Target, the type II toxin-antitoxin system mRNA interferase toxin (RelE/StbE family) from unclassified Candidatus Peregrinibacteria: MLNIKYHRQFIKQFKKIPDEIQKKLIGLENIFQINPLEPRLRCKKLAGKLKNKYSFRITGEYRLIFEFISDKEALFLNIEHRKDIYKN

Starting antibody Fv, with heavy (HC) and light (LC) chains each numbered sequentially: VH: QVQLQQSGPDVVRPGVSVKISCKGSGYTFTYYPMHWVKQSHAKSLEWIGVIVPFNGITKYNQKFKGKAAITVDKSSSTAYLELARLTSEDSAIYYCASVIDRDYEIYWGQGTSVTVSS VL: DIVLTQSPATLSVTPGDSVSLSCRASQTIKDYLHWYQQKSHESPRLLIKYASTLESGIPSRFSGSGSGTDFTLSINSVETEDFGMYFCQQTYDLPLTFGAGTKLELK

Predicted starting complex, target first:
Amino acid sequence: MLNIKYHRQFIKQFKKIPDEIQKKLIGLENIFQINPLEPRLRCKKLAGKLKNKYSFRITGEYRLIFEFISDKEALFLNIEHRKDIYKN
Amino acid sequence: QVQLQQSGPDVVRPGVSVKISCKGSGYTFTYYPMHWVKQSHAKSLEWIGVIVPFNGITKYNQKFKGKAAITVDKSSSTAYLELARLTSEDSAIYYCASVIDRDYEIYWGQGTSVTVSS
Amino acid sequence: DIVLTQSPATLSVTPGDSVSLSCRASQTIKDYLHWYQQKSHESPRLLIKYASTLESGIPSRFSGSGSGTDFTLSINSVETEDFGMYFCQQTYDLPLTFGAGTKLELK
């Protein structure tokens, strides 16, 4: 089972996202801990500025950005929203 | 108020099966993992396995494969542990436990005693 | 499987004594070590999480230390309500495992 660490930025953002998104993320996180390779998570490796980082989608509008610290640990970095991508 | 309420004690004969229930309340049952733990009369604790009710994904301790089956009914917020082909070694107290928060906030059921009487 | 070895098996003490309980892991588990108290006929009660973090509502006379393979639970000035079983548990890798326990009892 994968152990999850949380970046301070993730913690702040999690508290501010809508309750329904929080609940869905909690469910997905627990699945990720059991099997990060679960096909339904659709984890993907990111490129460019986010090289060596990964994401999985929470909803059509929100995604989680994370990295693997080791084969037993992952670090949740931040939550991205589609609107914020356009704002820079 | 988070509460995990387990079914009452069972006294059963060898060779039959038993199904223990654990009903969660005071939180969103479907999002959080439910663990099962066996405590034998020697006071040792053994992890049986875990289910995430959200999608039904499970992991088992290899020791309990073929002995234990963990399921959920999301509509009733209830997890189940089924123990098959009981022997005296299965006599124990069985606990459900759920980790509700990212900071390892764990809640335990009150335990269910199973006694296999020959 | 990761083996957790607790020592001693039994500690006989007088209220007011300070004690330390040991838990040793068969391989590194970093800080993924938790301490539980269990009194007769009760469910386990979490005391310390992640080796050293005191659980909310647990008296400050309890403390935890260590990382890697060697962990210690300390009770400063034991009270009569502290008698019972103490277990360590690791969440570093599956299967999750517990130590065999240390019994804290009245001398």
């Amino acid at each position: 089972m994968l152990n999850i660490k949380y970046h301070r930025q993730f913690i702040k953002q999690f508290k501010k996202i809508p309750d329904e998104i929080q609940k869905k993320l909690i469910g997905l996180e627990n699945i990720f801990q059991i099997n990060p390779l679960e096909p339904r998570l659709r984890c993907k490796k990111l490129a460019g500025k986010l090289k060596n980082k990964y994401s999985f989608r929470i909803t059509g509008e929100y995604r989680l950005i994370f990295e693997f610290i080791s084969d037993k640990e992952a670090l949740f970095l931040n939550i991205e929203h589609r609107k914020d991508i356009y704002k820079n | 108020q988070v509460q995990l309420q387990q079914s009452g004690p069972d006294v059963v004969r060898p060779g039959v099966s038993v199904k223990i229930s654990c009903k969660g309340s005071g939180y969103t049952f479907t999002y959080y993992p439910m663990h099962w733990v066996k405590q034998s009369h020697a006071k040792s604790l053994e992890w049986i396995g875990v289910i995430v009710p959200f999608n039904g994904i499970t992991k088992y301790n290899q020791k309990f494969k073929g002995k234990a089956a963990i399921t959920v009914d999301k509509s009733s917020s209830t997890a189940y542990l089924e123990l098959a082909r009981l022997t005296s070694e299965d006599s124990a107290i069985y606990y459900c436990a759920s980790v509700i928060d990212r900071d390892y906030e764990i809640y335990w059921g009150q335990g269910t005693s199973v006694t296999v009487s020959s | 499987d990761i083996v957790l070895t607790q020592s001693p098996a039994t500690l006989s003490v007088t209220p007011g004594d300070s004690v330390s309980l040991s838990c040793r892991a068969s391989q590194t588990i970093k800080d993924y070590l938790h301490w539980y108290q269990q009194k007769s006929h009760e469910s386990p009660r979490l005391l310390i999480k992640y080796a050293s973090t005191l659980e909310s509502g647990i008296p400050s006379r309890f403390s935890g230390s260590g990382s890697g393979t060697d962990f210690t639970l300390s009770i400063n000035s034991v009270e009569t309500e502290d008698f019972g079983m103490y277990f360590c548990q690791q969440t570093y890798d599956l299967p999750l495992t517990f130590g065999a326990g240390t019994k804290l009892e009245l001398k």

All structures and binding effects here were predicted by a model, and experiments might show something different.

## Mutant 1: HC 102 and LC 32

HC Arg102→Met/LC Tyr32→Thr scored below the starting design, which remained the baseline. The substitutions removed a positive charge from CDR-H3 and an aromatic ring from CDR-L1. Neither antibody could be placed reliably on the target, so contacts offered no explanation.

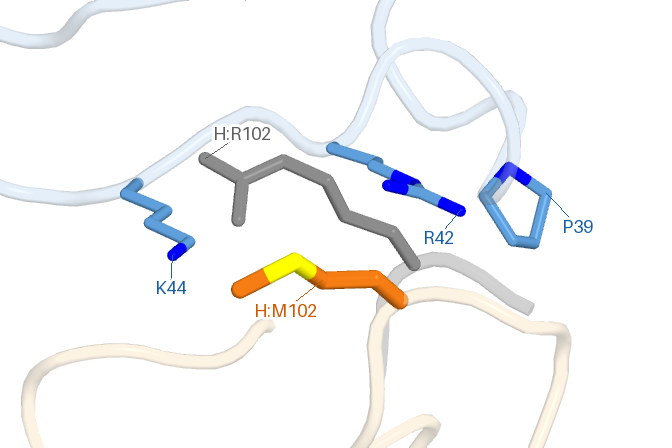
HC Arg102→Met near target Pro39, Arg42 and Lys44, with the old binder overlaid on the new pose (old side chain gray, new orange, target residues blue). Throughout, dashed lines are the polar contacts of just the one model drawn; the description keeps to bonds found in a majority of the models.

## Mutant 2: HC 102 and LC 32 again

HC Arg102→Asp/LC Tyr32→Phe was predicted to bind more weakly than the baseline and was dropped. This time the charge was reversed, and the ring lost only its hydroxyl. The binding mode remained uncertain, leaving the cause unknown.

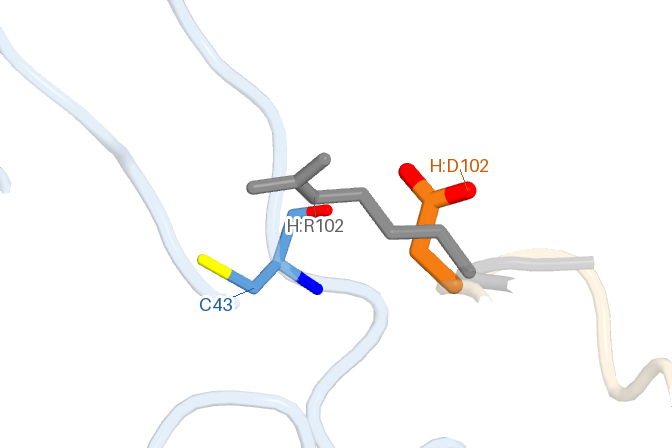
HC Arg102→Asp near target Cys43, with the old binder overlaid on the new pose.

## Mutant 3: HC 31 and 101

HC Tyr31→Leu/Asp101→Asn scored above the starting design and became the baseline. A well-defined pose emerged, in which HC Leu31 of CDR-H1 rested against target Lys23 and Ile26 and hydrogen-bonded through its backbone to target Asn30. HC Asn101 made no persistent contact. Either the smaller side chain or the removal of a negative charge could have been responsible.

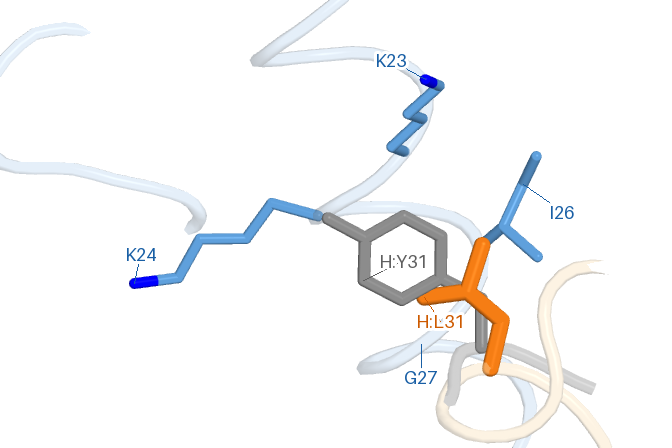
HC Tyr31→Leu beside target Lys23, Lys24, Ile26 and Gly27.

## Mutant 4: HC 31 and LC 92

HC Leu31→Phe/LC Tyr92→Leu scored far below the baseline and was discarded. HC Leu31 had lain against the target helix and LC Tyr92 against target Lys72, but the mutant had no dependable pose. An aromatic ring offers a broad face to a lysine's carbon chain, so losing it may have mattered, although neither substitution was tested alone.

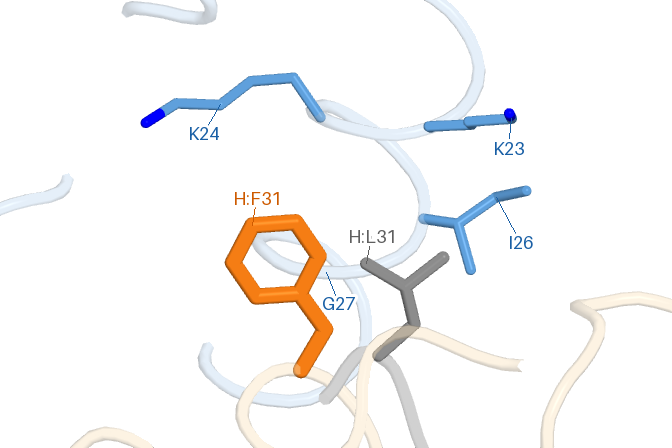
HC Leu31→Phe beside target Lys23, Lys24, Ile26 and Gly27.

## Mutant 5: HC 31 and 58

HC Leu31→Ile/Thr58→Leu scored about level with the baseline, which was retained. HC Ile31 kept the leucine's contacts and added target Gly27, while HC Phe54 lost touch with that glycine. HC 58 only grazed target Ile34 before and after. The near tie was consistent with a simple redistribution of contacts.

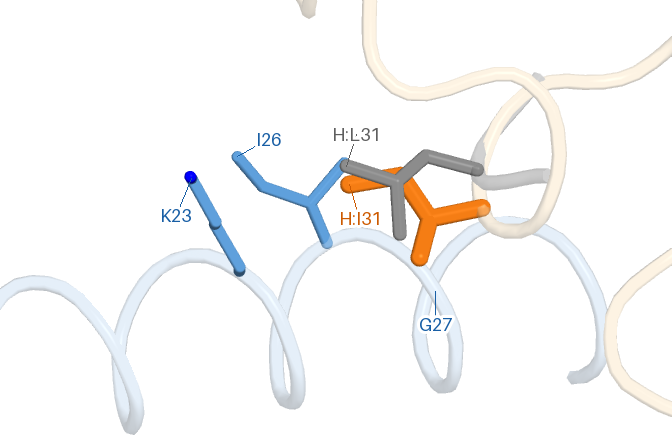
HC Leu31→Ile with target Lys23, Ile26 and Gly27.

## Mutant 6: HC 32 and 102

HC Tyr32→Thr/Arg102→Asn was expected to hurt binding greatly and was not kept. In the baseline, HC Tyr32 leaned on target Ile26. HC Arg102 lay against target Tyr6 and Glu29, hydrogen-bonding to the former and forming a salt bridge with the latter. Both replacements were shorter, and asparagine cannot form a salt bridge, which may explain why no reliable pose remained.

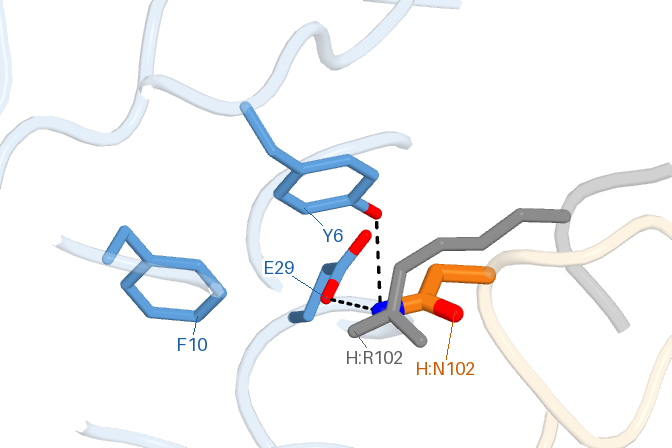
HC Arg102→Asn with target Tyr6, Phe10 and Glu29.

## Mutant 7: HC 31 and 57

With HC Leu31→Phe/Ile57→Tyr, the antibody was predicted to bind more weakly, so the baseline stood. HC Phe31 traded target Ile26 for Gly27. HC Tyr57 kept target Ile31 and Ile34 and also reached Asn35 and Glu38. New hydrogen bonds formed elsewhere to target Arg40 and Met1, but HC Val52 lost target Asn30. The larger rings may have shifted the fit along the helix, at a cost that the added contacts did not repay.

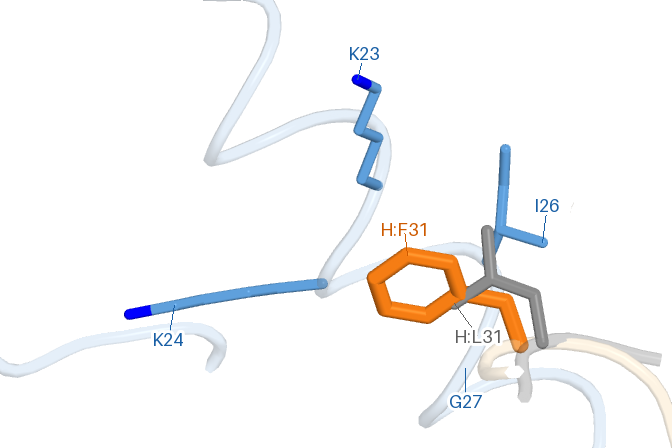
HC Leu31→Phe near target Lys23, Lys24, Ile26 and Gly27.

## Mutant 8: HC 55 and 57

HC Asn55→Asp/Ile57→Leu was expected to help, and both substitutions were carried forward. HC Leu57 stayed on target Ile31 and Ile34 and added Asn35. HC Asp55 kept target Ile31, lost contact with Arg40 and sat near the similarly charged Glu38. That would ordinarily be unfavorable, so the contacts explained the gain poorly, though leucine may have fitted the hydrophobic patch better.

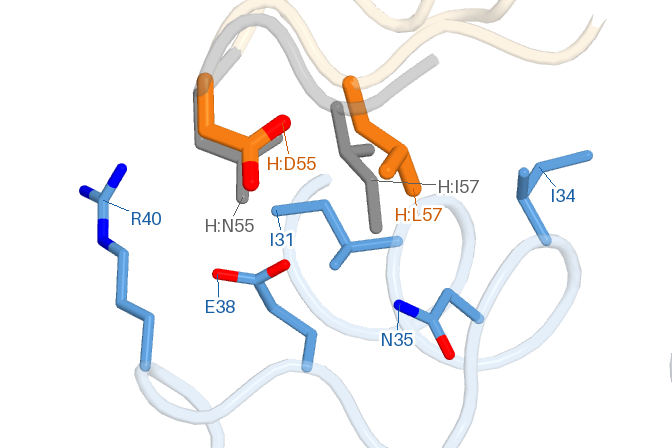
HC Asn55→Asp/Ile57→Leu with target Ile31, Ile34, Asn35, Glu38 and Arg40.

## Mutant 9: HC 33 and 100

HC Pro33→Lys/Ile100→Arg was predicted to bind more tightly and became the baseline. HC Pro33 had touched only target Asn30. The lysine lay against target Met1, Asn30 and Ile34 and hydrogen-bonded to Asn30 and Gln33, a setting suited to a long carbon chain with a polar tip. HC 100 made no lasting contact in either form.

Nearby, HC Asn101 gained hydrogen bonds to target Tyr6, Glu29 and Gln33. This network plausibly outweighed the loss of the bond from HC Arg102 to target Tyr6, and of packing by HC Tyr32 and Phe54 on target Ile26 and Leu28, respectively.

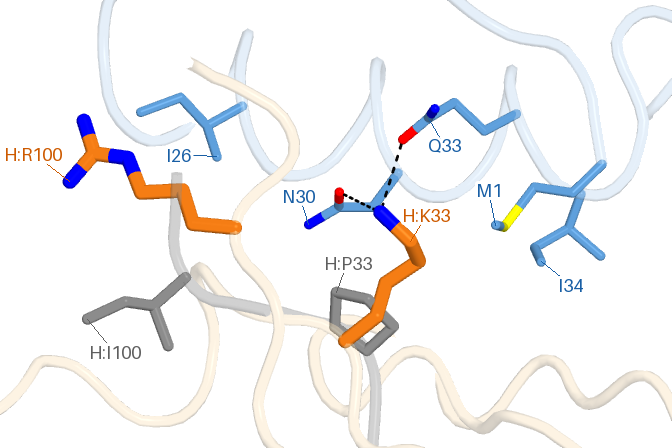
HC Pro33→Lys/Ile100→Arg with target Met1, Ile26, Asn30, Gln33 and Ile34.

## Mutant 10: HC 55 and 59

HC Asp55→Thr/Lys59→Tyr scored far below the baseline and was set aside. In that baseline, HC Asp55 formed a salt bridge with target Arg40. Threonine still touched target Ile31 and Arg40 but could not pair charges. HC Tyr59 lost the lysine's contact with target Ile34, and packing elsewhere on target Phe10, Gly27 and Ile31 diminished. Both charge and fit probably contributed.

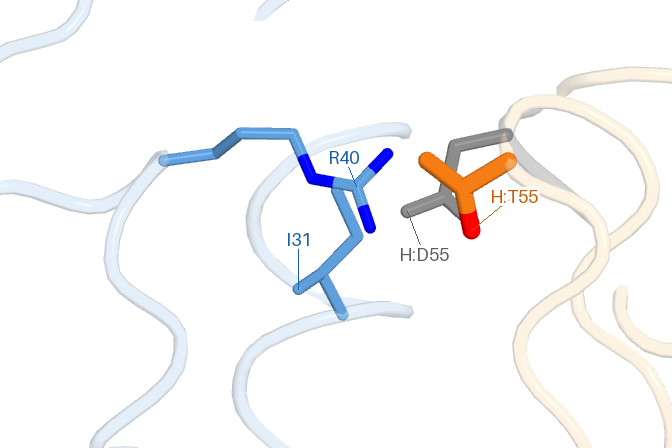
HC Asp55→Thr beside target Ile31 and Arg40.

## Mutant 11: HC 31, 54, 57 and 103

HC Leu31→Tyr/Phe54→Val/Leu57→His/Asp103→Asn scored above the baseline and replaced it. The restored HC Tyr31 made the same contacts as leucine. HC Val54 kept target Gly27 but lost Ile31, HC His57 only brushed target Ile34, Asn35 and Glu38, and HC 103 still had no stable partner.

HC Asn101 gained a hydrogen bond to the backbone of target Ile4 and lost the one to Glu29. The salt bridge from HC Asp55 also disappeared. Given these losses, the contacts did not readily account for the improvement.

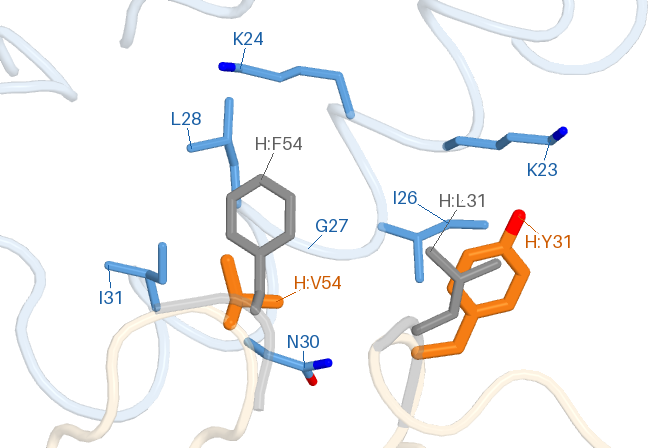
HC Leu31→Tyr/Phe54→Val near target Lys23, Ile26, Gly27, Asn30 and Ile31.

## Mutant 12: HC 31, 32, 55 and 102

HC Tyr31→Trp/Tyr32→Trp/Asp55→Thr/Arg102→Tyr was expected to hurt, leaving the baseline unchanged. HC Trp31 lost target Lys23, HC Trp32 still only skimmed target Asn30, and HC Thr55 removed the negative charge near target Glu38. HC Tyr102 kept target Tyr6, reached Phe10 and Phe14, and made backbone hydrogen bonds with Tyr6 and Glu29.

Elsewhere, LC Asp31 gained a salt bridge to target Lys5, but HC Lys33 left target Ile34 and LC Thr91 lost its hydrogen bond to target Asn3. The bulky rings may have won local contacts while disturbing the wider interface.

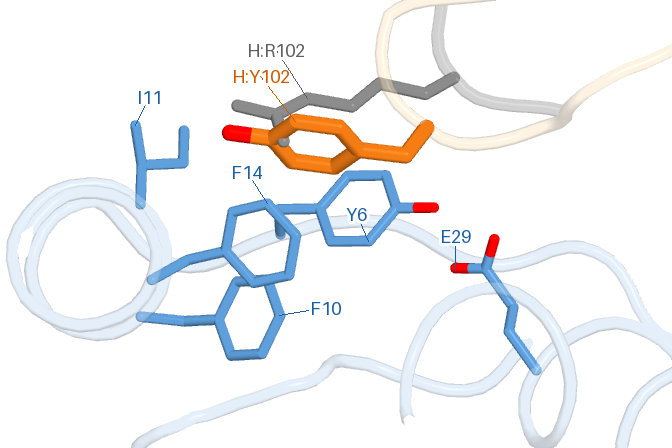
HC Arg102→Tyr with target Tyr6, Phe10, Ile11, Phe14 and Glu29.

## Mutant 13: HC 52 and LC 31

HC Val52→Leu/LC Asp31→Tyr was predicted to bind much more weakly and was dropped. HC Leu52 touched target Asn30, Ile31 and Ile34 just as valine had, and LC Tyr31 turned a glancing contact with target Lys5 into a hydrogen bond. HC Lys33 again lost target Ile34. The longer leucine may have crowded this patch, but these modest changes did not explain so large a decline.

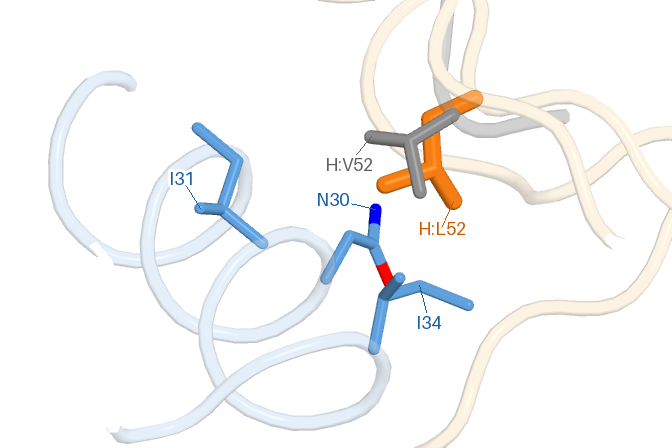
HC Val52→Leu beside target Asn30, Ile31 and Ile34.

## Mutant 14: HC 52 and 102

HC Val52→Leu/Arg102→Met scored far below the baseline and was not adopted. HC Val52 had sat against the target helix and HC Arg102 against target Tyr6, whereas the mutant could not be positioned with confidence. Both mutants carrying HC Leu52 fared badly, suggesting limited room there, although each had a second substitution.

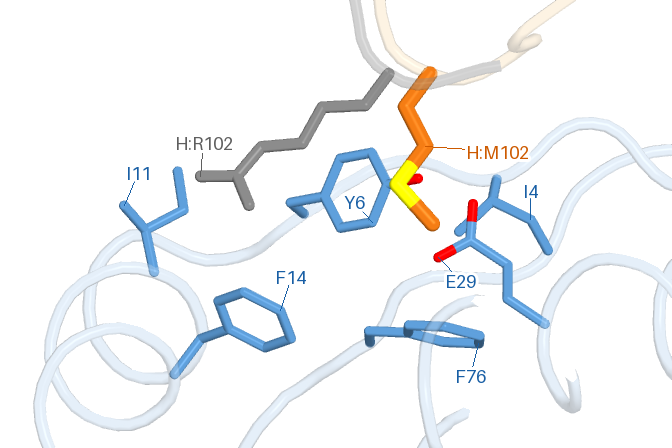
HC Arg102→Met near target Ile4, Tyr6, Phe14 and Glu29, with the mutant overlaid on the baseline pose.

## Mutant 15: HC 50 and LC 32

HC Val50→Asn/LC Tyr32→Asp was expected to hurt severely, and the baseline was kept. HC Val50 had only grazed target Ile34, but LC Tyr32 had covered target Asn3, Lys5 and Glu73 and hydrogen-bonded to Glu73. The mutant's pose was unresolved. Replacing that ring with a negative charge beside a glutamate seemed the likelier cause, though the HC change could also have contributed.

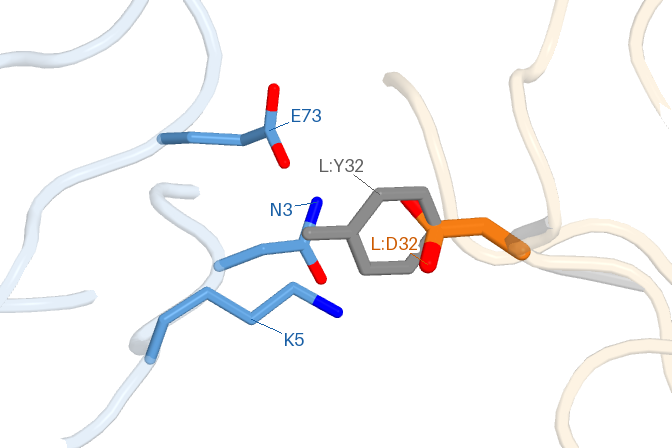
LC Tyr32→Asp near target Asn3, Lys5 and Glu73, with the mutant overlaid on the baseline pose.

## What the predictions favored

Mutant 11 was the best design overall and scored far above the start: VH: QVQLQQSGPDVVRPGVSVKISCKGSGYTFTYYKMHWVKQSHAKSLEWIGVIVPVDGHTKYNQKFKGKAAITVDKSSSTAYLELARLTSEDSAIYYCASVRNRNYEIYWGQGTSVTVSS VL: DIVLTQSPATLSVTPGDSVSLSCRASQTIKDYLHWYQQKSHESPRLLIKYASTLESGIPSRFSGSGSGTDFTLSINSVETEDFGMYFCQQTYDLPLTFGAGTKLELK

It carried HC Pro33→Lys/Phe54→Val/Asn55→Asp/Ile57→His/Ile100→Arg/Asp101→Asn/Asp103→Asn with an unchanged LC, and its interface was modelled with confidence.

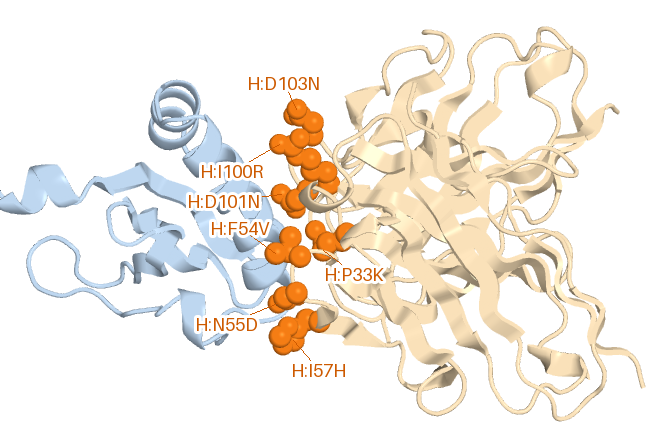
The final complex, with the target pale blue, the binder pale orange and side chains that differ from the start as orange spheres.

Because substitutions always came together, preferences at single positions remained inferences. Along the target helix from Lys23 to Ile34, the predictions favored tyrosine, leucine or isoleucine at HC 31, a long hydrogen-bond donor such as lysine at HC 33, and a compact valine at HC 52, supported by HC Val54, Asp55 and Lys59. In CDR-H3, they favored a neutral amide at HC 101, bonding to target Ile4, Tyr6 and Gln33, and arginine at HC 102 against target Tyr6.

On the target's strands and adjoining loops, they favored keeping the aromatic LC Tyr32 and Tyr92, the backbone hydrogen bonds from LC 91 and 92 to target Asn3, and the hydrophobic LC Leu94 on target Met1. Complementary charges completed this side, pairing LC Lys30 with target Glu73 and LC Asp93 with target Lys72.

The changes to avoid were those seen only in lower-scoring mutants, chiefly phenylalanine or tryptophan at HC 31, leucine at HC 52, threonine at HC 55, and replacement of HC Arg102, LC Tyr32 or LC Tyr92.